# Minibinder design against a DUF465 domain-containing protein

The target was a DUF465 domain-containing protein from Wenzhouxiangellaceae.

Target sequence: MSQSVIEKFRKFLSREERERILKREKLHKILKKMRKKQKELEEELAECHDVETASKLRKKIRILQEQRRKGTEMLAELRRLARQAEGGSHQSR

Starting binder: GELEELDEEEEDRMLKVIKKMYRKFRAGENIDFSEYSGMDKKKFLKFMKEFANEADEEGYEILASELKEILKKLKKNQ

Predicted starting complex, target first:
């Protein structure tokens, strides 16, 4: 079975580059899943008529919002670190 | 697809050029296709577009977006 083109590309990168790329993509996927889940809960809340159930849904939404904020901050940090690695480590190589 | 028209050695050469462009992109450096002699620009741009699409389909959405930005810069340079 022939190797995918993306896997061949990754082989030409350094280990640090591969790890940074993978970390960014994994975090990005997690944030997308959280965004989807939050939308689903918000739709459930909009149609909910039971006070107790609505209260539980609001709590779940608040937790997801905080987790998404933390994840977004992590992604921004990963972008800063990647720029430093490209700019700061190119001595005579 | 267009990737099926390339042999493995030509594919490897194109991927190595993309790697160099990617590193320049990350460093904020100018990207100029004329630095890569012996490579058909039209064929390379098609390859890079298909590669970016495959990266997106395989879950590398951020990388795919970066590759598409590089493509835009290359199309503005003759």
């Amino acid at each position: 079975m022939s190797q995918s083109v993306i896997e061949k590309f990754r082989k030409f990168l350094s280990r640090e580059e591969r790890e940074r790329i993978l970390k960014r993509e994994k975090l990005h996927k997690i944030l997308k899943k959280m965004r989807k889940k939050q939308k689903e809960l918000e739709e459930e809340l909009a149609e909910c008529h039971d006070v107790e159930t609505a209260s539980k849904l609001r709590k779940k939404i608040r937790i997801l919002q905080e987790q998404r904020r933390k994840g977004t901050e992590m992604l921004a940090e990963l972008r800063r670190l990647a720029r430093q690695a490209e700019g700061g480590s190119h001595q005579s190589r | 697809g267009e990737l099926e028209e390339l042999d493995e050695e030509e594919e490897d050469r194109m991927l190595k050029v993309i790697k160099k462009m990617y590193r320049k992109f990350r460093a904020g450096e100018n990207i100029d296709f004329s630095e890569y002699s012996g490579m058909d620009k039209k064929k390379f741009l098609k390859f890079m577009k298909e590669f970016a699409n495959e990266a997106d389909e395989e879950g590398y959405e951020i990388l795919a977006s970066e590759l598409k930005e590089i493509l835009k810069k290359l199309k503005k340079n003759q």

All structures and binding effects were computed, not measured.

## Round 1

The starting binder, the first reference, received Leu15Arg, Arg26Ile and Phe51Leu. Leu15 had packed against target Val5, Lys8, Phe9 and Phe12, Arg26 lay near target Arg20, and Phe51 touched target Val5, Ile6 and Phe9.

The predicted affinity conferred by these mutations exceeded that of the reference, and they were carried forward. Ile26 and binder Ala27 reached target Glu86, and Ile26 also met Ala82. Leu51 preserved the old contacts, while Arg15 held target Lys8 and Phe12. Replacing a repulsive charge at position 26 with packing may have helped.

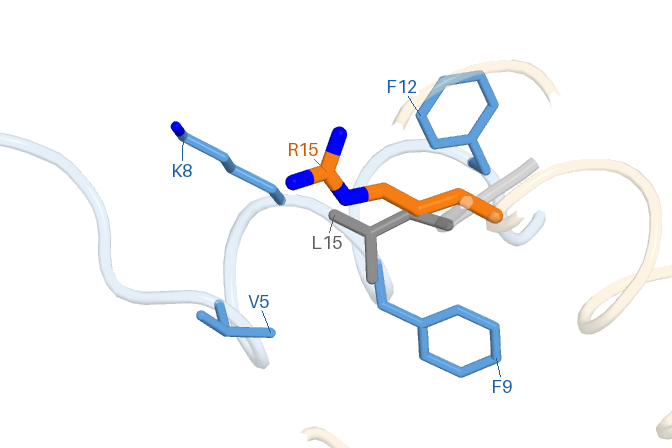
Leu15Arg beside target Lys8 and Phe12, with the old side chain gray, the new one orange and target residues blue. Throughout, dashed lines are the polar contacts of just the one model drawn; the text counts only contacts that most of the models share.

## Round 2

Ile62Met, Leu63Lys and Glu66Gln altered helix 3. Ile62 had rested on target Arg24, Glu25 and His28, the backbones of Ile62 and Leu63 hydrogen-bonded to target Glu25, and Glu66 formed a salt bridge with target Arg24.

With these installed, the binder was predicted to be far inferior. It had no reliable docked position, perhaps because packing and charge pairing were disturbed together.

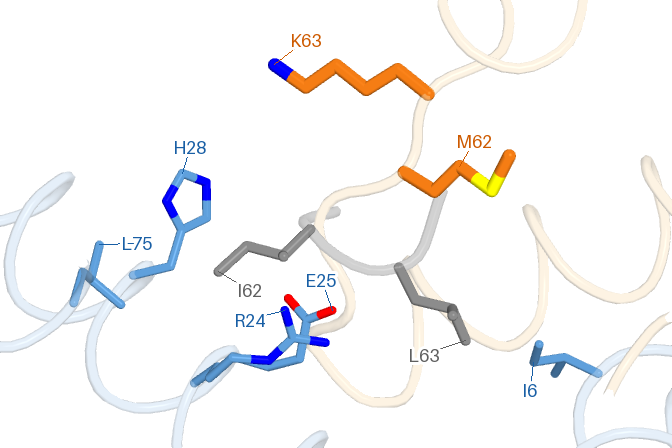
Ile62Met and Leu63Lys overlaid on the reference pose, near target Arg24, Glu25 and His28.

## Round 3

Lys16Leu, Ile26Val and Glu58Phe came next. Lys16 had touched target Phe12, and Ile26 target Ala82 and Glu86. Glu58 hydrogen-bonded to target Ser4 and lay against Ile6, near Glu7.

This variant probably bound much less strongly. Its placement was too uncertain to reveal which mutation mattered.

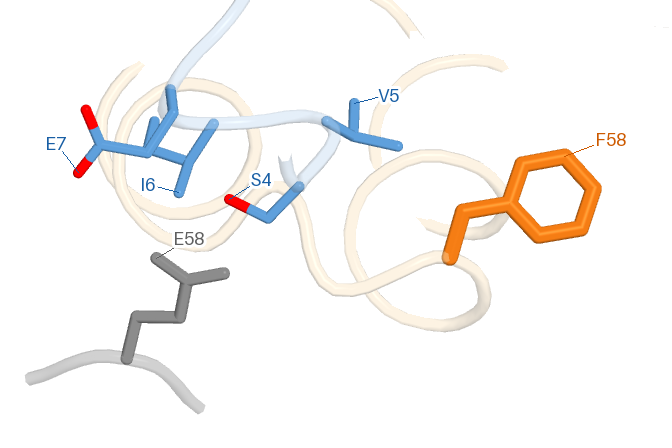
Glu58Phe overlaid on the reference pose, beside target Ser4, Val5, Ile6 and Glu7.

## Round 4

The mutations were Asp7Ser, Asp12Lys and Lys19Ala. Asp7 had no lasting target contact, while Asp12 and Lys19 both touched target Phe12.

Against the reference, the variant won on predicted affinity and took its place. Ala19 packed against target Phe9, Phe12 and Leu13. Binder Arg15 and Arg23 gained hydrogen bonds to the target backbone at Lys8 and Phe12, respectively, and binder Glu54 paired with target Lys8. The small alanine may have let helix 1 sit closer, offsetting the placement of Lys12 near target Lys11.

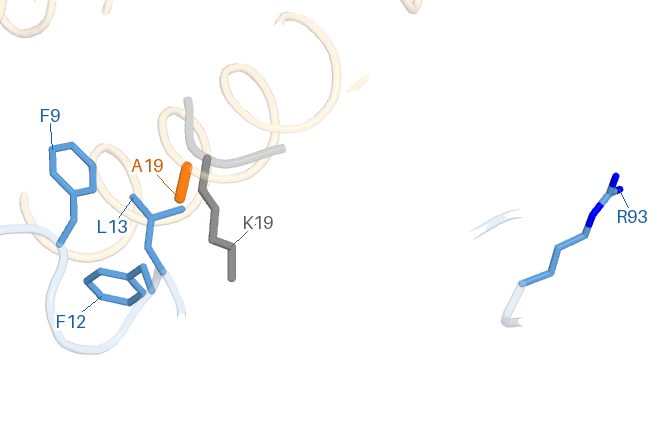
Lys19Ala with target Phe9, Phe12 and Leu13.

## Round 5

Ile18Ala, Ala27Leu and Ala55Gly were combined. Ile18 had touched target Phe9, and Ala55 target Val5. Ala27 packed against target Glu86 and made a backbone hydrogen bond to Arg83.

Predicted binding trailed that of the reference. Ala18 still reached target Phe9, but Leu27 lost the hydrogen bond and Gly55 only grazed target Ile6. Extra bulk at 27 or a helix-loosening glycine could account for the decline.

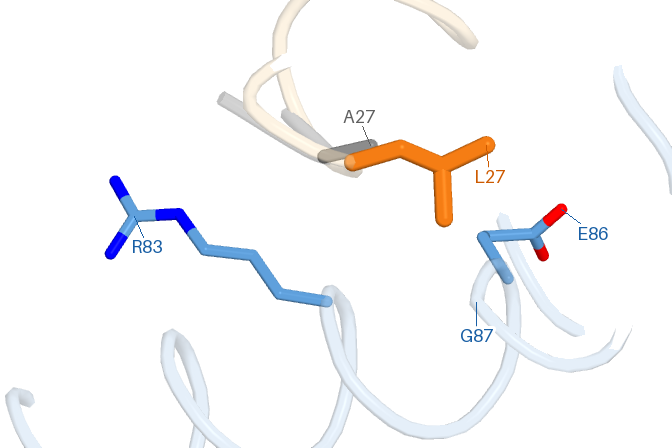
Ala27Leu with target Arg83, Glu86 and Gly87.

## Round 6

Phe25Tyr, Lys49Glu and Leu74Ala replaced residues with no persistent target contacts.

The binder bearing them was expected to stick about as well as the reference, which was retained. Tyr25 brushed target Arg79 and the others stayed clear, suggesting that these positions contributed little directly.

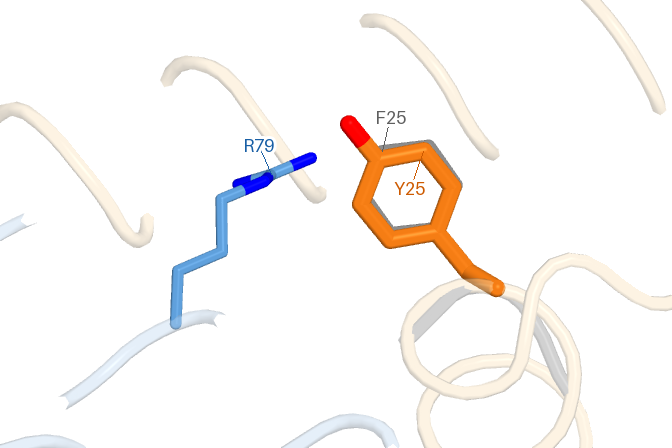
Phe25Tyr beside target Arg79.

## Round 7

This round combined Lys20Glu, Leu63Lys and Ala64Gly. Of the original residues, only Leu63 had steadily engaged the target, through its backbone bond to Glu25.

The computed affinity fell far below that of the reference, and no dependable binding mode emerged. Lys63, shared with round 2, was a suspect: a charge there might disturb the helix start that presents backbone groups to target Glu25.

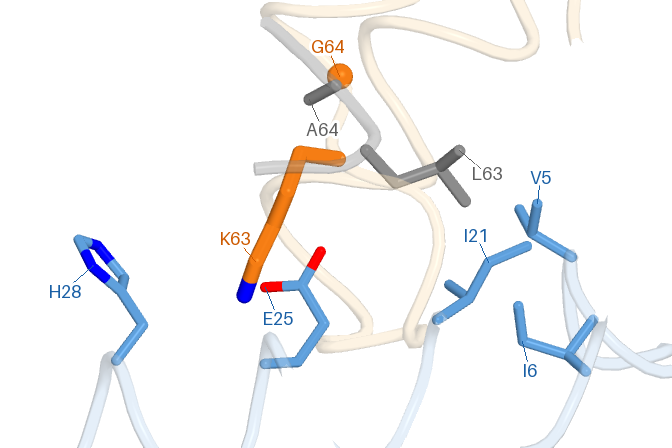
Leu63Lys and Ala64Gly overlaid on the reference pose, near target Ile21, Glu25 and His28.

## Round 8

Arg15Glu was joined by Ala64Gly and Lys76Ala. Arg15 had packed against target Lys8, Phe9 and Phe12 and hydrogen-bonded to the Lys8 backbone. Ala64 and Lys76 made no steady target contact.

With these installed, the binder was modelled as inferior. Glu15 lost the hydrogen bond and target Phe9, plausibly because glutamate is shorter and cannot donate that bond. The milder decline suggested that Gly64 alone did not explain round 7.

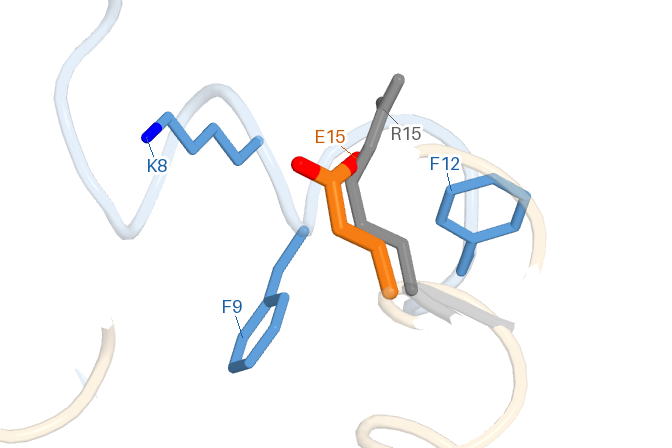
Arg15Glu with target Lys8, Phe9 and Phe12.

## Round 9

Arg23Tyr, Glu58Ser and Tyr60Asn were introduced. Arg23 had paired with target Glu17, bonded to the Phe12 backbone and touched Glu86. Glu58 engaged target Ser4 and Val5, and Tyr60 packed against target Ile6, Leu22 and Glu25.

The variant probably bound far less strongly. Tyr23 found target Arg20, Ile21 and Ala82 but could not keep the salt bridge, while Ser58 and Asn60 made only glancing contacts. Losing both charge pairing and aromatic packing likely contributed.

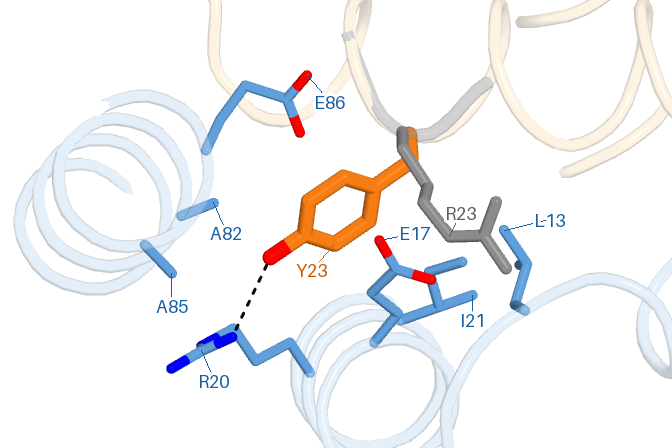
Arg23Tyr near target Glu17, Arg20, Ile21 and Ala82, with the old binder overlaid on the new pose.

## Round 10

Ile62Met, Leu63Ser and Glu66Met revisited the helix 3 residues that had engaged target Arg24, Glu25 and His28.

Against the reference, the variant lost heavily on predicted affinity and could not be docked convincingly. Serine offers little hydrophobic packing, and methionine cannot pair with target Arg24; either might have contributed.

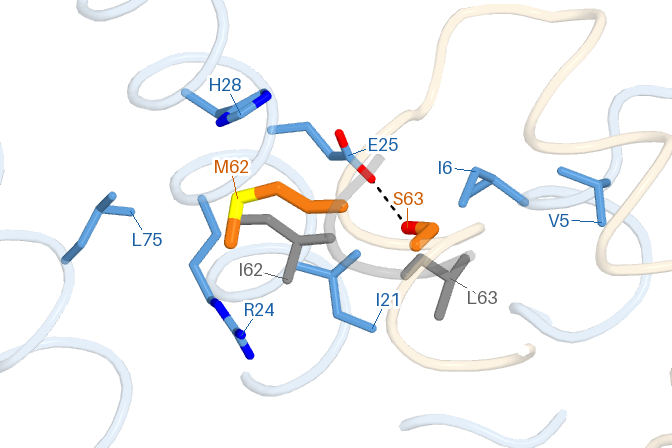
Ile62Met and Leu63Ser near target Arg24, Glu25 and His28.

## Round 11

Gly28Gln, Glu61Tyr and Glu66Gln were tried together. Gly28 had skimmed target Arg83, and Glu66 paired with target Arg24. Glu61 formed a salt bridge with target Lys32, a hydrogen bond to His28 and a backbone bond to Glu25.

Computed binding lagged far behind that of the reference, with no trustworthy pose. Possible causes included losing the Glu66 salt bridge, adding bulk at 61 or restricting the loop at 28.

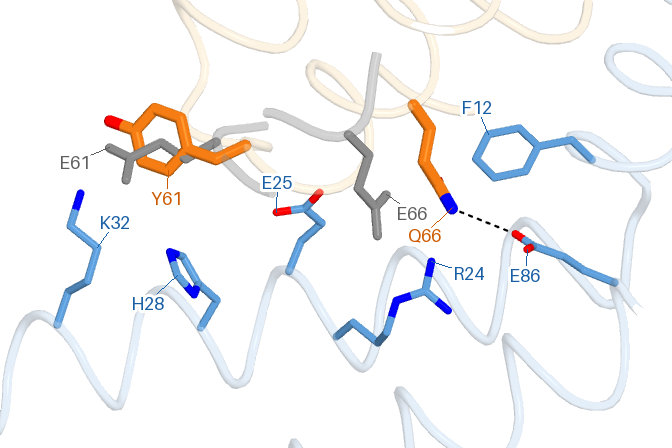
Glu61Tyr and Glu66Gln near target Arg24, Glu25, His28 and Lys32.

## Round 12

The mutations were Leu51Val, Ala55Gly and Ile62Glu. Leu51 had touched target Val5 and Phe9, Ala55 target Val5, and Ile62 target Arg24, Glu25 and His28.

This binder was predicted to stick much worse than the reference. Val51 lost target Phe9, and Gly55 lost steady contact altogether. Glu62 gained polar bonds to target His28 and Arg79 but left Arg24. The new bonds apparently could not replace nonpolar packing.

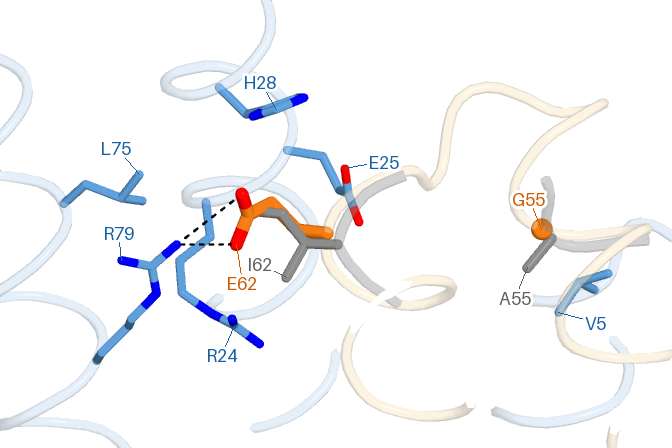
Ile62Glu and Ala55Gly with target Val5, Arg24, His28 and Arg79.

## Round 13

Glu58Ser, Tyr60Lys and Glu66Trp replaced residues that had faced target Ser4 and Val5, the Ile6–Leu22–Glu25 patch, and Arg24, respectively.

The predicted affinity they conferred was far below that of the reference, and the pose was unresolved. Lysine probably suited the largely hydrophobic patch poorly, and tryptophan could not form the salt bridge.

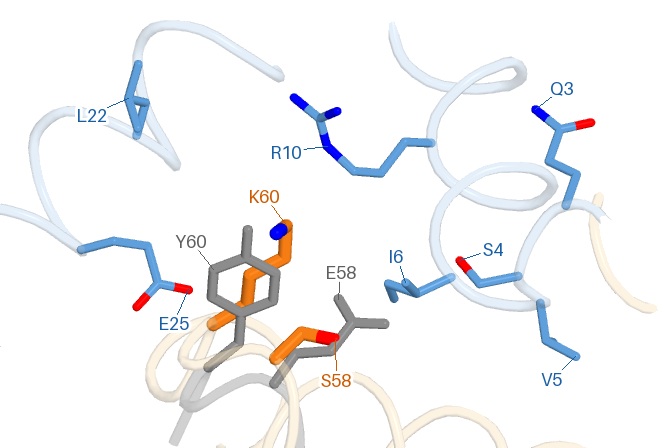
Tyr60Lys and Glu58Ser with target Ser4, Val5, Ile6, Leu22 and Glu25.

## Round 14

Lys16Gln, Ala55Tyr and Ile62Lys followed. Lys16 had rested on target Phe12, Ala55 on target Val5, and Ile62 on target Arg24, Glu25 and His28.

With these installed, the binder was expected to prove far inferior. Gln16 kept its contact, Tyr55 reached target Ile6 and Phe9, and binder Ala19 lost target Phe12. Lys62, like Glu62, left target Arg24, suggesting that neither charge could stand in for isoleucine, although both came with mutations at 55.

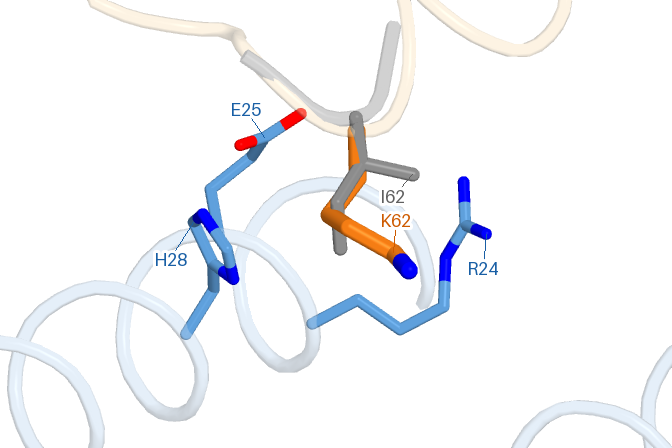
Ile62Lys with target Arg24, Glu25 and His28.

## Round 15

Tyr22Ser, Ile26Asp and Glu61Gln were combined. Tyr22 had packed against target Ile21 and hydrogen-bonded to Arg24. Ile26 touched target Ala82 and Glu86, and Glu61 engaged target Glu25, His28 and Lys32.

The variant probably bound much more weakly, and no credible complex was obtained. Serine may have left a gap, and Asp26 may have repelled target Glu86.

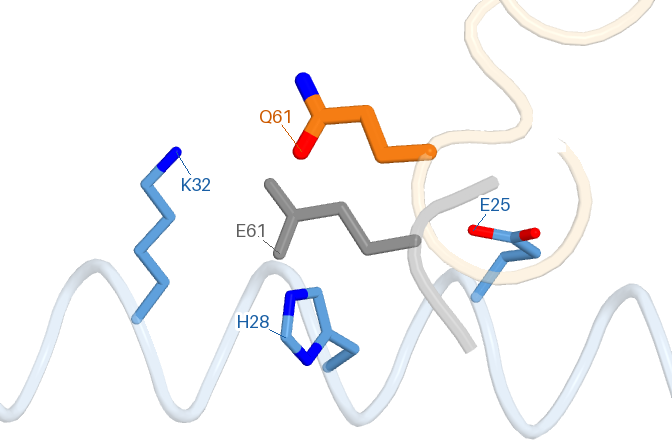
Glu61Gln with target Glu25, His28 and Lys32.

## Round 16

This round introduced Ile26Leu, Glu54Lys and Leu63Val. Ile26 had touched target Ala82 and Glu86, Glu54 paired with target Lys8, and the Leu63 backbone bonded to target Glu25.

Against the reference, the variant lost on modelled affinity. Leu26 no longer reached target Ala82, and Lys54 gave up the salt bridge, either of which could explain the decline. Val63 kept its backbone bond and touched target Ile21.

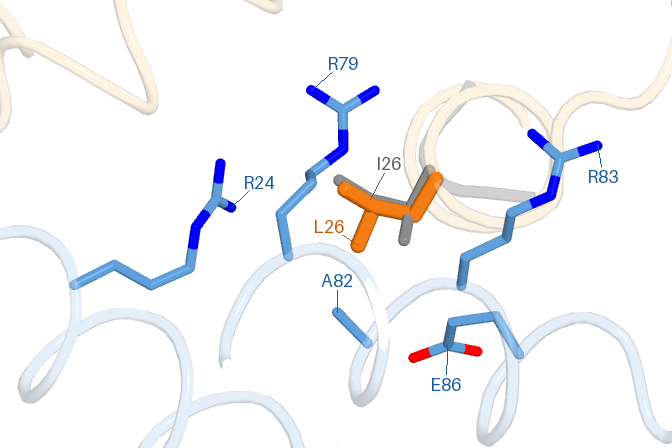
Ile26Leu near target Ala82, Arg83 and Glu86.

## Round 17

Ala19Glu, Glu58Ser and Tyr60Leu were tested. Ala19 had nestled against target Phe9, Phe12 and Leu13, Glu58 against target Ser4 and Val5, and Tyr60 against target Ile6, Leu22 and Glu25.

Predicted binding fell well short of that of the reference. Glu19 lost target Phe9, Ser58 disengaged, and Leu60 missed target Leu22. Glutamate, like the original lysine, seemed ill suited to position 19, and leucine may have been too short at 60.

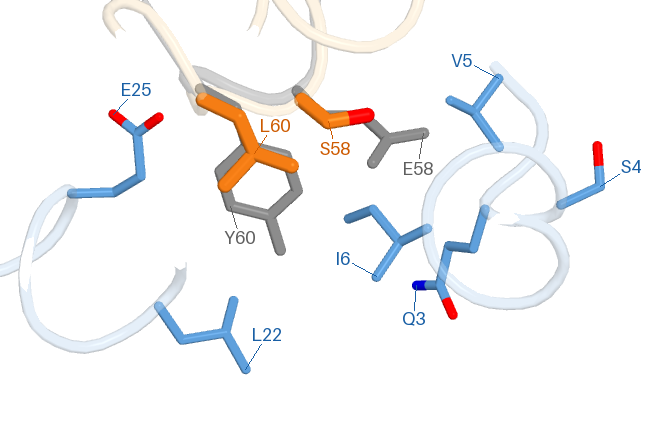
Tyr60Leu and Glu58Ser with target Ser4, Val5, Ile6, Leu22 and Glu25.

## Round 18

Ile18Ala, Glu58Lys and Glu61Ala were introduced. Ile18 had touched target Phe9, Glu58 target Ser4 and Val5, and Glu61 target Glu25, His28 and Lys32.

This binder was predicted to stick about as well as the reference, which stayed in place. Ala18 kept target Phe9, Lys58 packed against target Ile6, and Ala61 retained only the backbone bond to target Glu25. The Glu61 side-chain bonds thus appeared dispensable, though new packing by binder Tyr22 on target Phe9 and Leu13 may have compensated.

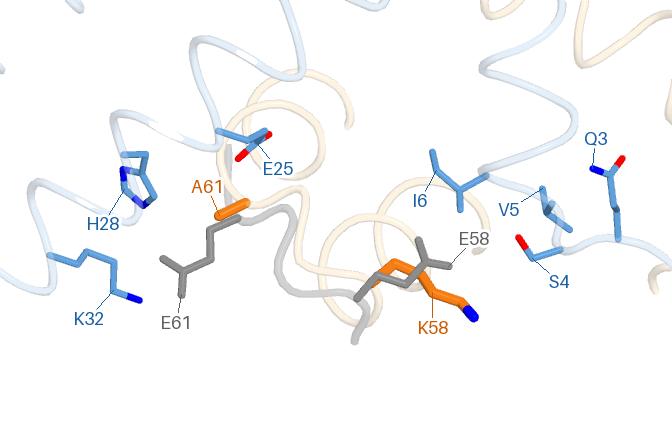
Glu61Ala and Glu58Lys with target Ile6, Glu25, His28 and Lys32.

## The best design

The round 4 design was the best overall, with far better predicted binding than the start and a confidently modelled interface. It carried Asp7Ser, Asp12Lys, Leu15Arg, Lys19Ala, Arg26Ile and Phe51Leu.

Final binder: GELEELSEEEEKRMRKVIAKMYRKFIAGENIDFSEYSGMDKKKFLKFMKELANEADEEGYEILASELKEILKKLKKNQ

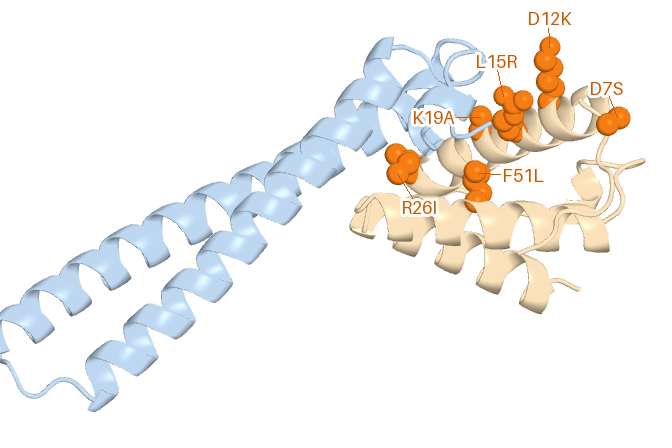
The final complex, with the target pale blue, the binder pale orange and mutated side chains as orange spheres.

## What the predictions favored

Mutations always came in groups, so single-position preferences remained inferences.

Around target Val5, Phe9, Phe12 and Leu13, the predictions favored close packing: small alanines at binder positions 19 and 55, leucine at 51, and a long arginine at 15 that also reached the target backbone. Binder Tyr22 covered target Ile21, and Ile26 covered target Ala82 and Glu86.

Around target Glu25, they favored an aromatic Tyr60, hydrophobic Ile62 and Leu63, and backbone hydrogen bonds from binder residues 61–63. The favored salt bridges joined binder Arg23, Glu54 and Glu66 to target Glu17, Lys8 and Arg24, respectively.

Binder positions 18, 58 and 61 tolerated alanine, lysine and alanine in combination. The predictions argued against charges at 19, 26, 62 or 63, glycine or bulk at 55, and replacing Tyr60 or Glu66.